# Changes to a nanobody designed against a cupin barrel protein

The target, a Cupin 2 conserved barrel domain protein from Aminomonas paucivorans: MEDREPVVKRLKDLRCFTAPDGSHLAEVLHPHREELPGDGAFSLSWASVPPGGATLPHLLEGRTETYWYLEGSGAMTVGESRISVEAGTAVLVPPGTVQWVENPGPGTLAFLCLVSPPWTEESDRRA

The starting nanobody (VHH): EVQLVESGGGLVQPGGSLRLSCAASGRTSSIYSYGWFRQAPGKGRELVASINADDGSTYYPDSVEGRFTISRDNAKRMVYLQMNSLRAEDTAVYYCAAAGRYHGFLVVGYWGQGTQVTVSS

The starting interface centers on CDR3, the binder's third variable loop. Its backbone pairs with target Ala54 and Leu56, its side chains meet a nonpolar patch around target Leu25 and Phe111, and its Arg101 forms a salt bridge with target Glu121. Framework residues also cover target Leu56, Pro57 and Trp100.

Every structure and binding effect described here is computed, not measured. Numbering is sequential along each chain, with no antibody scheme, and residues belong to the binder unless marked as the target's. Each variant is made from, and compared with, the working design, meaning the best so far.

## Serine in place of Ala53, valine in place of Phe105

This pair of changes is likely an improvement. Phe105 lies against target Leu25, Ala47, Phe111 and Cys113, whereas valine keeps only the Phe111 contact. Position 53 has no stable partner either way. Elsewhere, Ser33 reaches target Leu56, Tyr59 gains a hydrogen bond to target Trp100, and Arg101 trades its bond to target Asp124 for contact with target Trp119. A smaller residue at 105 may let the binder settle better. Both changes carry forward.

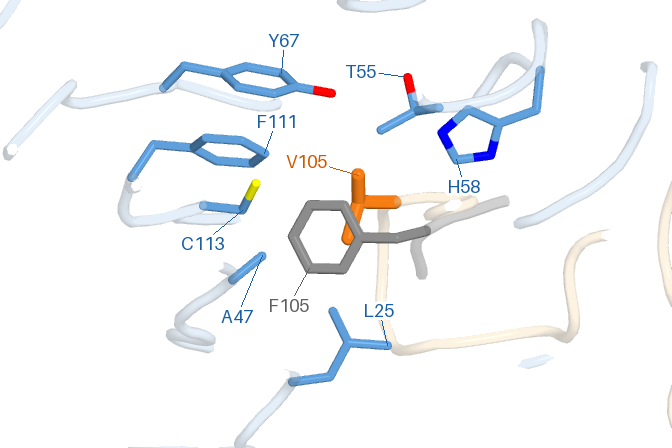
Valine (orange) in place of Phe105 (gray), with target residues including Leu25, Phe111 and Cys113 in blue. Throughout, dashed lines are the polar contacts of just the one model drawn; a bond that most other predictions lack is treated as absent in the text.

## Glutamate in place of both Tyr32 and Gly100

In the calculation, these changes appear to compromise binding severely, and no reliable pose emerges. Tyr32 normally hydrogen-bonds to the backbone of target Asp124, while Gly100 has no consistent contact. Two added negative charges may be unwelcome near that acidic residue.

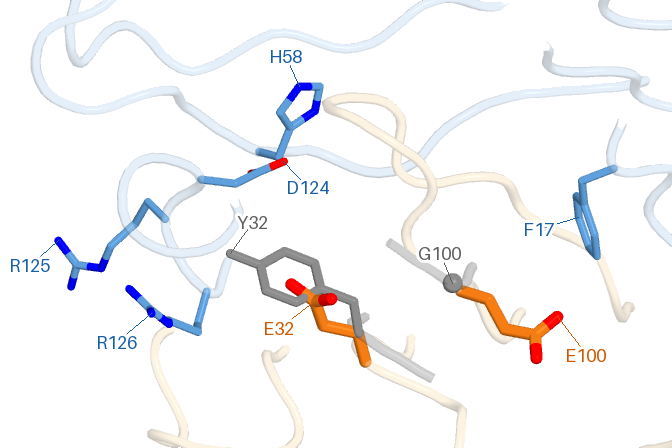
Glutamates in place of Tyr32 and Gly100, with target Asp124, Arg125 and Arg126.

## Tyrosine in place of Asp55, tryptophan in place of Val108

Where these changes are made, predicted affinity falls sharply, and the binder's placement is uncertain. Asp55 only grazes target Arg126 and Ala127, but Val108 pairs its backbone with target Ala54 and rests against target residues 54 to 56. A bulky indole may obstruct that pairing.

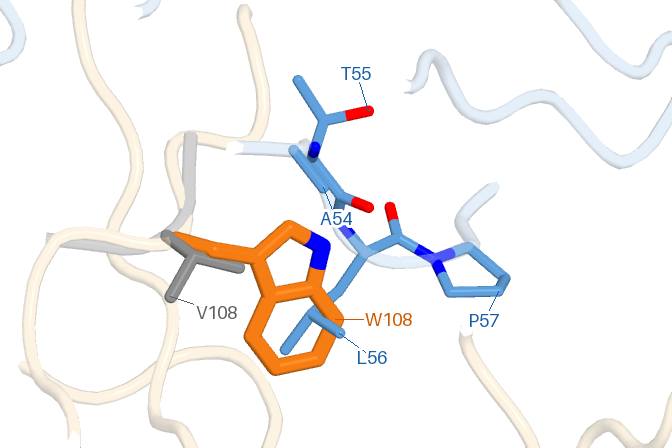
Tryptophan in place of Val108, overlaid on the earlier pose beside target Ala54 to Pro57.

## Glutamine in place of His103, phenylalanine in place of Val108

As modeled, this combination appears to impair binding greatly, leaving no dependable structure. In the working design, His103 hydrogen-bonds to target Glu27 and, through its backbone, to target Ser45. Either disturbing this polar site or crowding target Ala54 with a ring at 108 could be responsible.

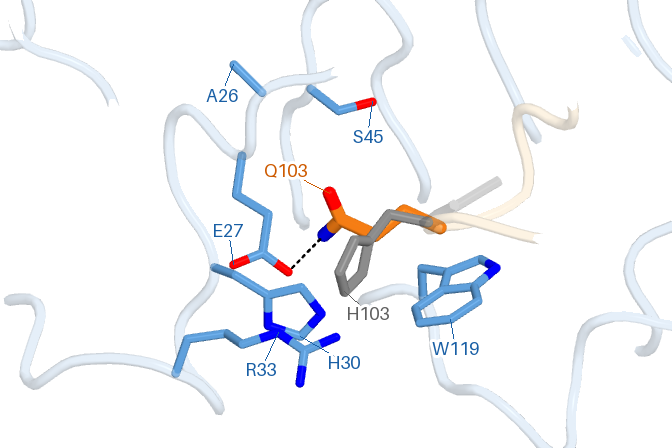
Glutamine in place of His103, with target Glu27, Ser45 and Trp119.

## Arginine in place of Gly35, phenylalanine in place of Tyr102

Carrying these changes, the binder is predicted to bind far worse than the working design and cannot be placed reliably. Tyr102, which contacts target Phe17 and Leu25, loses only a hydroxyl. The likelier cause is at Gly35, which brushes target Leu56 and may leave no room for arginine.

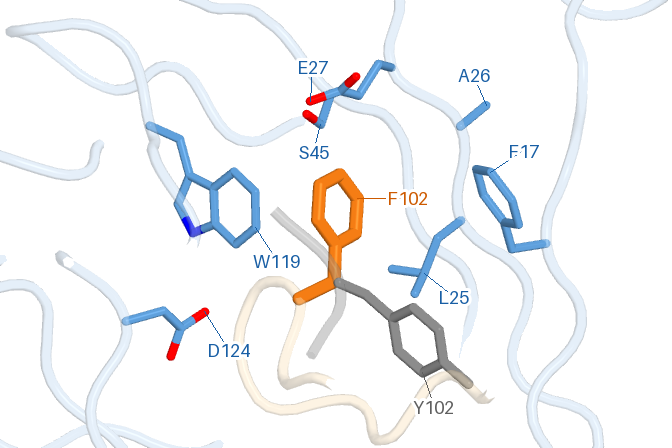
Phenylalanine in place of Tyr102, with target Phe17 and Leu25.

## Phenylalanine in place of both Tyr32 and Gly109

This variant is likely a major setback. The hydrogen bonds from Tyr32 to target Asp124 and from Gly109 to target Asp21 disappear. In a different pose, Phe32 meets target Leu56 and Phe109 meets target Trp119 and Glu121, which suggests that the original arrangement cannot accommodate the pair.

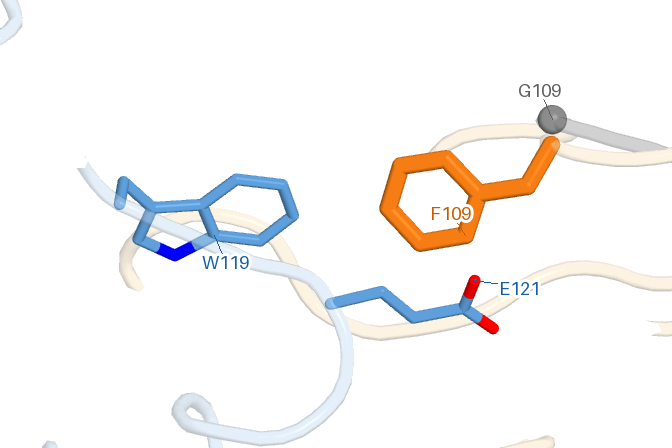
Phenylalanine in place of Gly109 near target Trp119 and Glu121, with the old binder overlaid on the new pose.

## Serine in place of both Gly104 and Val108

According to the prediction, the two serines appear to weaken binding drastically, with no trustworthy pose. Both original residues bond through their backbones, Gly104 to target His58 and Val108 to target Ala54. Serine may restrict a turn that glycine allows, or suit the nonpolar target Leu56 poorly.

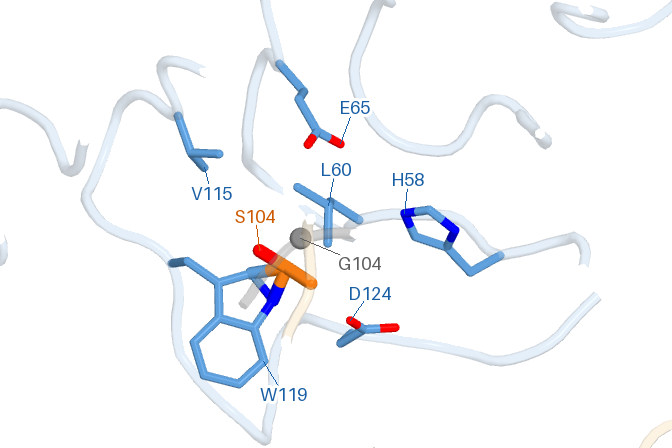
Serine in place of Gly104, with target His58, Glu65 and Trp119.

## Threonine in place of Ser50, valine in place of Leu106

With these changes, computed affinity drops steeply and the pose is unresolved. Ser50 normally sits against target Pro57, while Leu106 contacts target Leu56 and His58 and pairs backbones with the former. Both replacements branch close to the main chain, which may crowd this stretch.

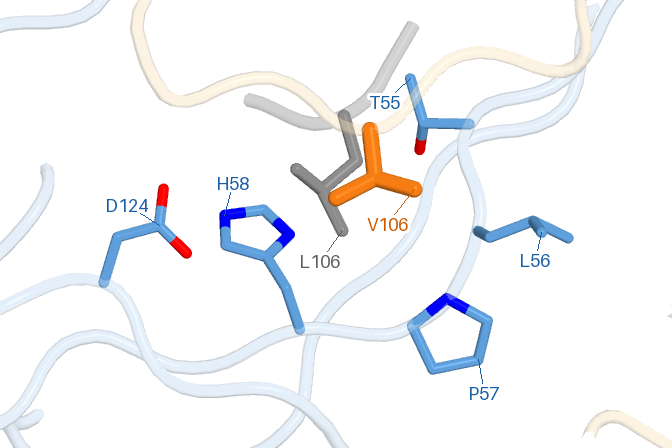
Valine in place of Leu106, with target Leu56, Pro57 and His58.

## Tryptophan in place of Tyr32, tyrosine in place of Val105

Modeled here are two enlargements, which appear to damage binding badly. No credible pose results. Tryptophan lacks the hydroxyl that Tyr32 can offer target Asp124, and tyrosine brings bulk and polarity to where Val105 touches target Phe111. Either could account for the loss.

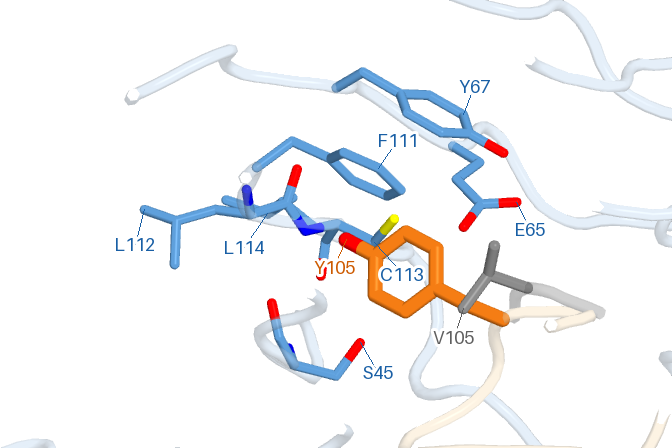
Tyrosine in place of Val105, overlaid on the earlier pose near target Tyr67, Phe111 and Cys113.

## Tyrosine in place of Arg101, arginine in place of Val108

With this pair, the binder is expected to bind much more weakly than the working design, and its position is uncertain. Tyrosine cannot reproduce the salt bridge from Arg101 to target Glu121. Arginine at 108 also puts a long, charged side chain where valine meets target Leu56, a probable mismatch.

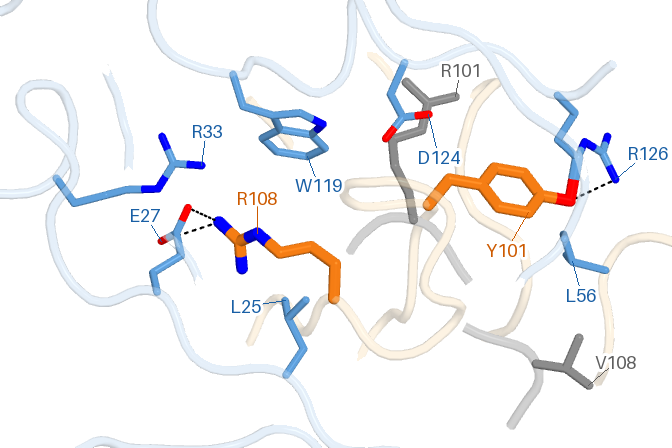
Tyrosine in place of Arg101 and arginine in place of Val108, with target Leu56, Trp119 and Asp124.

## Isoleucine in place of Val107, alanine in place of Val108

Together these changes are likely a gain. Val107 contacts target Leu25 and Thr55, while isoleucine lightly touches a wider area, including target Ser23 to Leu25, Ala47 and Ser48. Ala108 keeps the backbone bond to target Ala54 and the contact with target Leu56. Shifting nonpolar bulk from 108 to 107 may ease the fit, though neither change is tested alone. Both enter the working design.

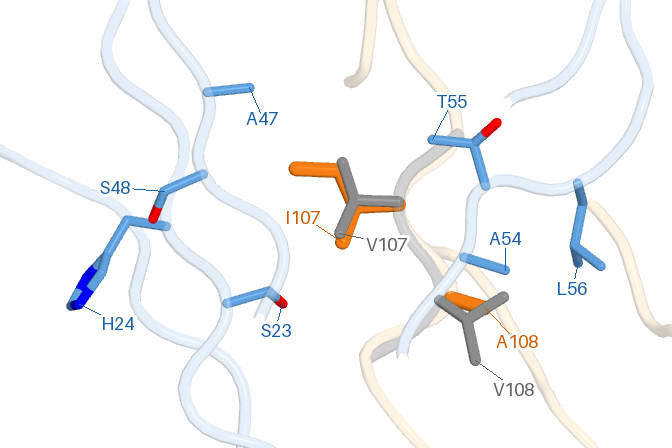
Isoleucine in place of Val107 and alanine in place of Val108, with target Ser23, Ala54 and Leu56.

## Isoleucine in place of Arg101, alanine in place of Gly109

By the calculation, this pair appears to undermine binding severely and yields no reliable complex. Isoleucine removes the charge that pairs with target Glu121. Gly109 bonds backbone to backbone with target Asp21, an approach that even a methyl group might hinder.

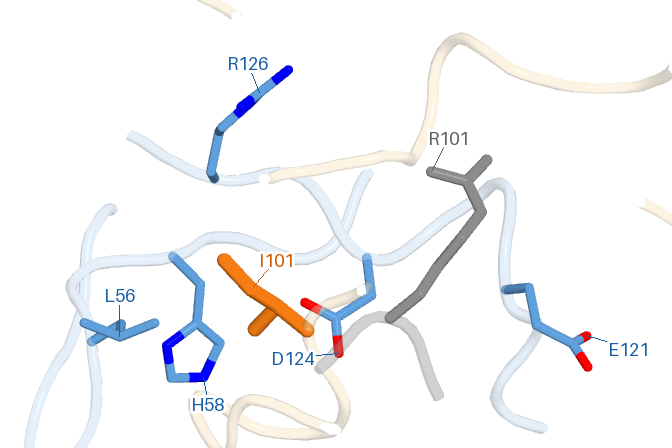
Isoleucine in place of Arg101, with target Glu121 and Asp124.

## Glycine in place of Asp55, histidine in place of Tyr110

Where these replacements are made, modeled affinity declines sharply. Position 55 loses only a glancing contact with target Arg126, and histidine rests on target Pro20 as tyrosine does. Asn52 and Arg101 even gain interactions, so the contacts do not explain the result.

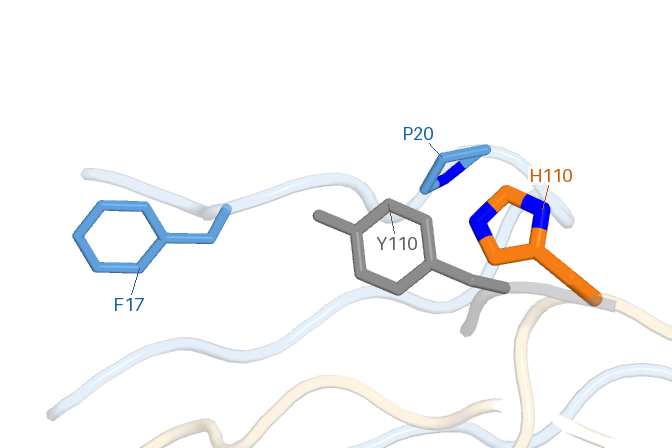
Histidine in place of Tyr110, with target Phe17 and Pro20.

## Histidine in place of Val105, alanine in place of Tyr110

The modeled pair appears to impair binding heavily. Position 105 keeps target Cys113 but exchanges target Thr55 and Phe111 for target Leu25 and Tyr67, and alanine no longer reaches target Pro20. Ser33 and Ala108 stop packing against target Leu56, and Tyr59 loses its bond to target Trp100, suggesting a broadly loosened interface.

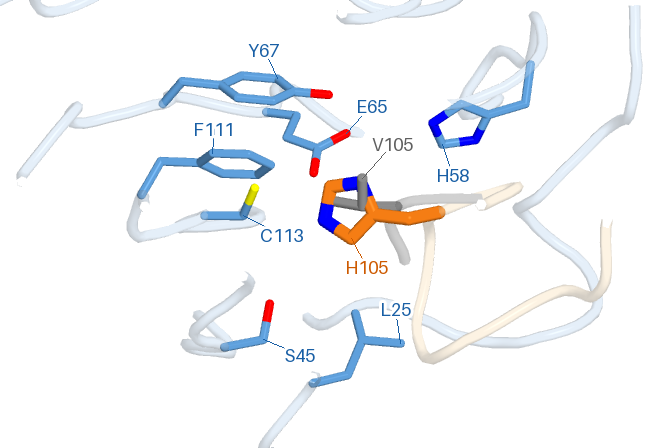
Histidine in place of Val105, with target Leu25, Tyr67 and Cys113.

## Alanine in place of Tyr34, leucine in place of Tyr102

Bearing these changes, the binder is predicted to bind worse than the working design. Position 34 skims target Leu56 either way. Tyr102 now only brushes target Leu25 and Trp119, whereas leucine settles against target Phe17 and Leu25. These contacts do not account for the decline; Tyr34 may support the binder's own loops.

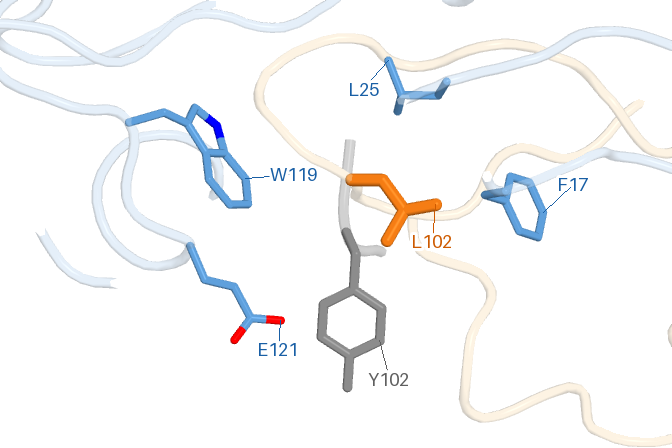
Leucine in place of Tyr102, with target Phe17, Leu25 and Trp119.

## Histidine in place of Gly35, serine in place of Asn52

This combination is likely a large step backward, with no dependable pose. In the working design, Asn52 contacts target Ala127 and Gly35 lies just within reach of target Leu56. As with arginine, a large side chain at 35 may not fit.

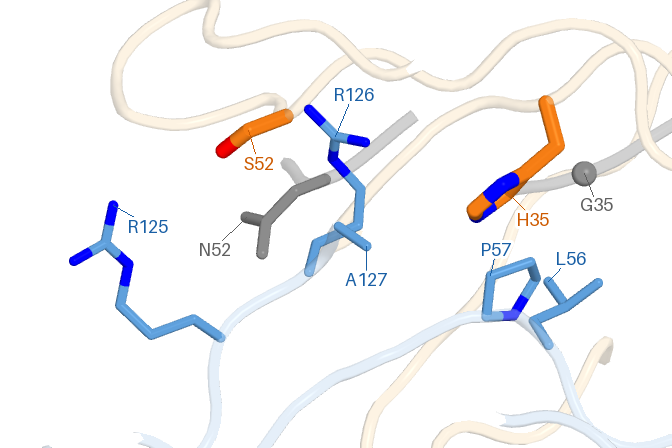
Histidine in place of Gly35 and serine in place of Asn52, with target Leu56 and Arg125 to Ala127.

## Serine in place of Asn52, arginine in place of Leu106

In the prediction, these changes appear to boost binding. Arginine gives up leucine's packing against target Leu56 but keeps the backbone bond there and the contact with target His58. It adds a salt bridge and a hydrogen bond to target Asp124. Ser52 bonds to the backbone of target Arg125, Asp55 pairs with target Arg126, and Arg101 regains its bond to target Asp124.

The gain plausibly comes from engaging the target's charged tail. The tolerance of Ser52 here also points to histidine at 35 as the previous variant's problem. Both changes are kept.

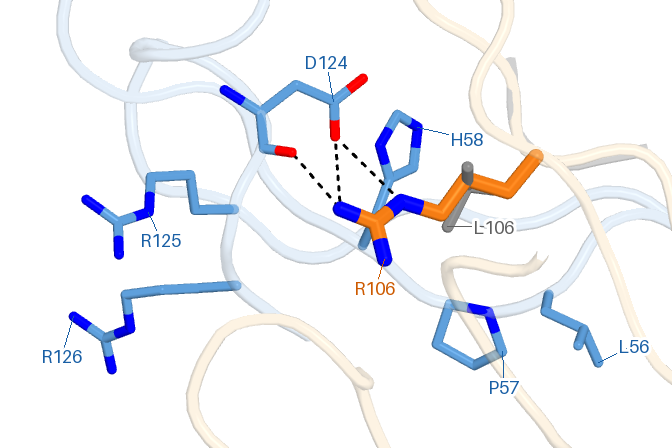
Arginine in place of Leu106, with target Leu56, His58 and Asp124.

## Arginine in place of Gly35, tyrosine in place of Ser50

Once these changes are made, expected affinity falls steeply. The pose shifts, and positions 35 and 50 leave target Leu56 and Pro57 for target Glu121, where arginine forms a salt bridge. Ser33 and Phe37 lose target Leu56, and Phe37 also loses target Ala54. New contacts, including some from Val105 and Arg106, apparently cannot offset this displacement.

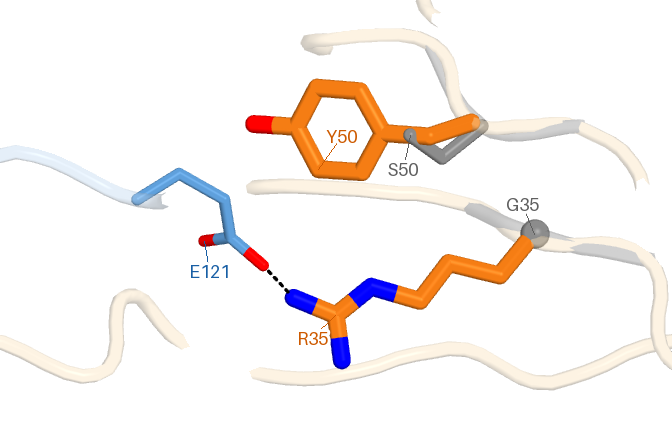
Tyrosine in place of Ser50 and arginine in place of Gly35 near target Glu121, with the old binder overlaid on the new pose.

## The final design and what the target favors

The best design combines serine in place of both Asn52 and Ala53, valine in place of Phe105, arginine in place of Leu106, isoleucine in place of Val107 and alanine in place of Val108. It is predicted to bind far better than the start.

Final sequence: EVQLVESGGGLVQPGGSLRLSCAASGRTSSIYSYGWFRQAPGKGRELVASISSDDGSTYYPDSVEGRFTISRDNAKRMVYLQMNSLRAEDTAVYYCAAAGRYHGVRIAGYWGQGTQVTVSS

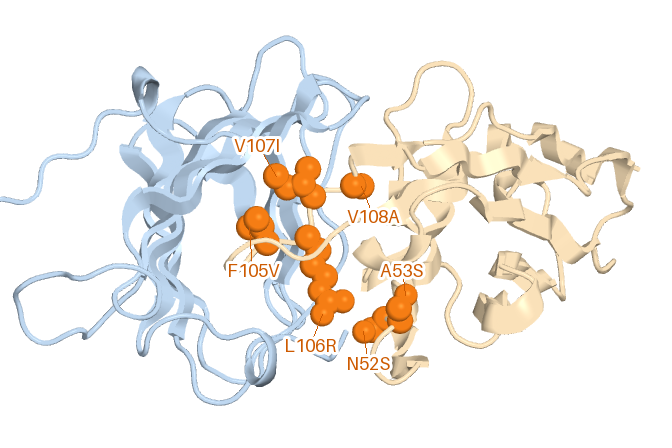
The final complex, with the target pale blue, the binder pale orange and side chains that differ from the start as orange spheres.

The predictions favor a CDR3 whose backbone at 104, 106, 108 and 109 bonds to target His58, Leu56, Ala54 and Asp21, respectively. Because changes come in pairs, individual preferences remain inferences: glycine at 104 and 109, compact nonpolar residues at 105 and 108, and a larger aliphatic one at 107. Around this core, they favor arginines at 101 and 106 for target Glu121 and Asp124, histidine at 103 near target Glu27 and Ser45, and Ser52 and Asp55 along the target's tail. Phe37, Tyr59 and Tyr110 supply aromatic packing.

The predictions disfavor bulk at 35, 50 and 108, rings at 105, acidic residues at 32 and 100 together, and the loss of Arg101 or Tyr110.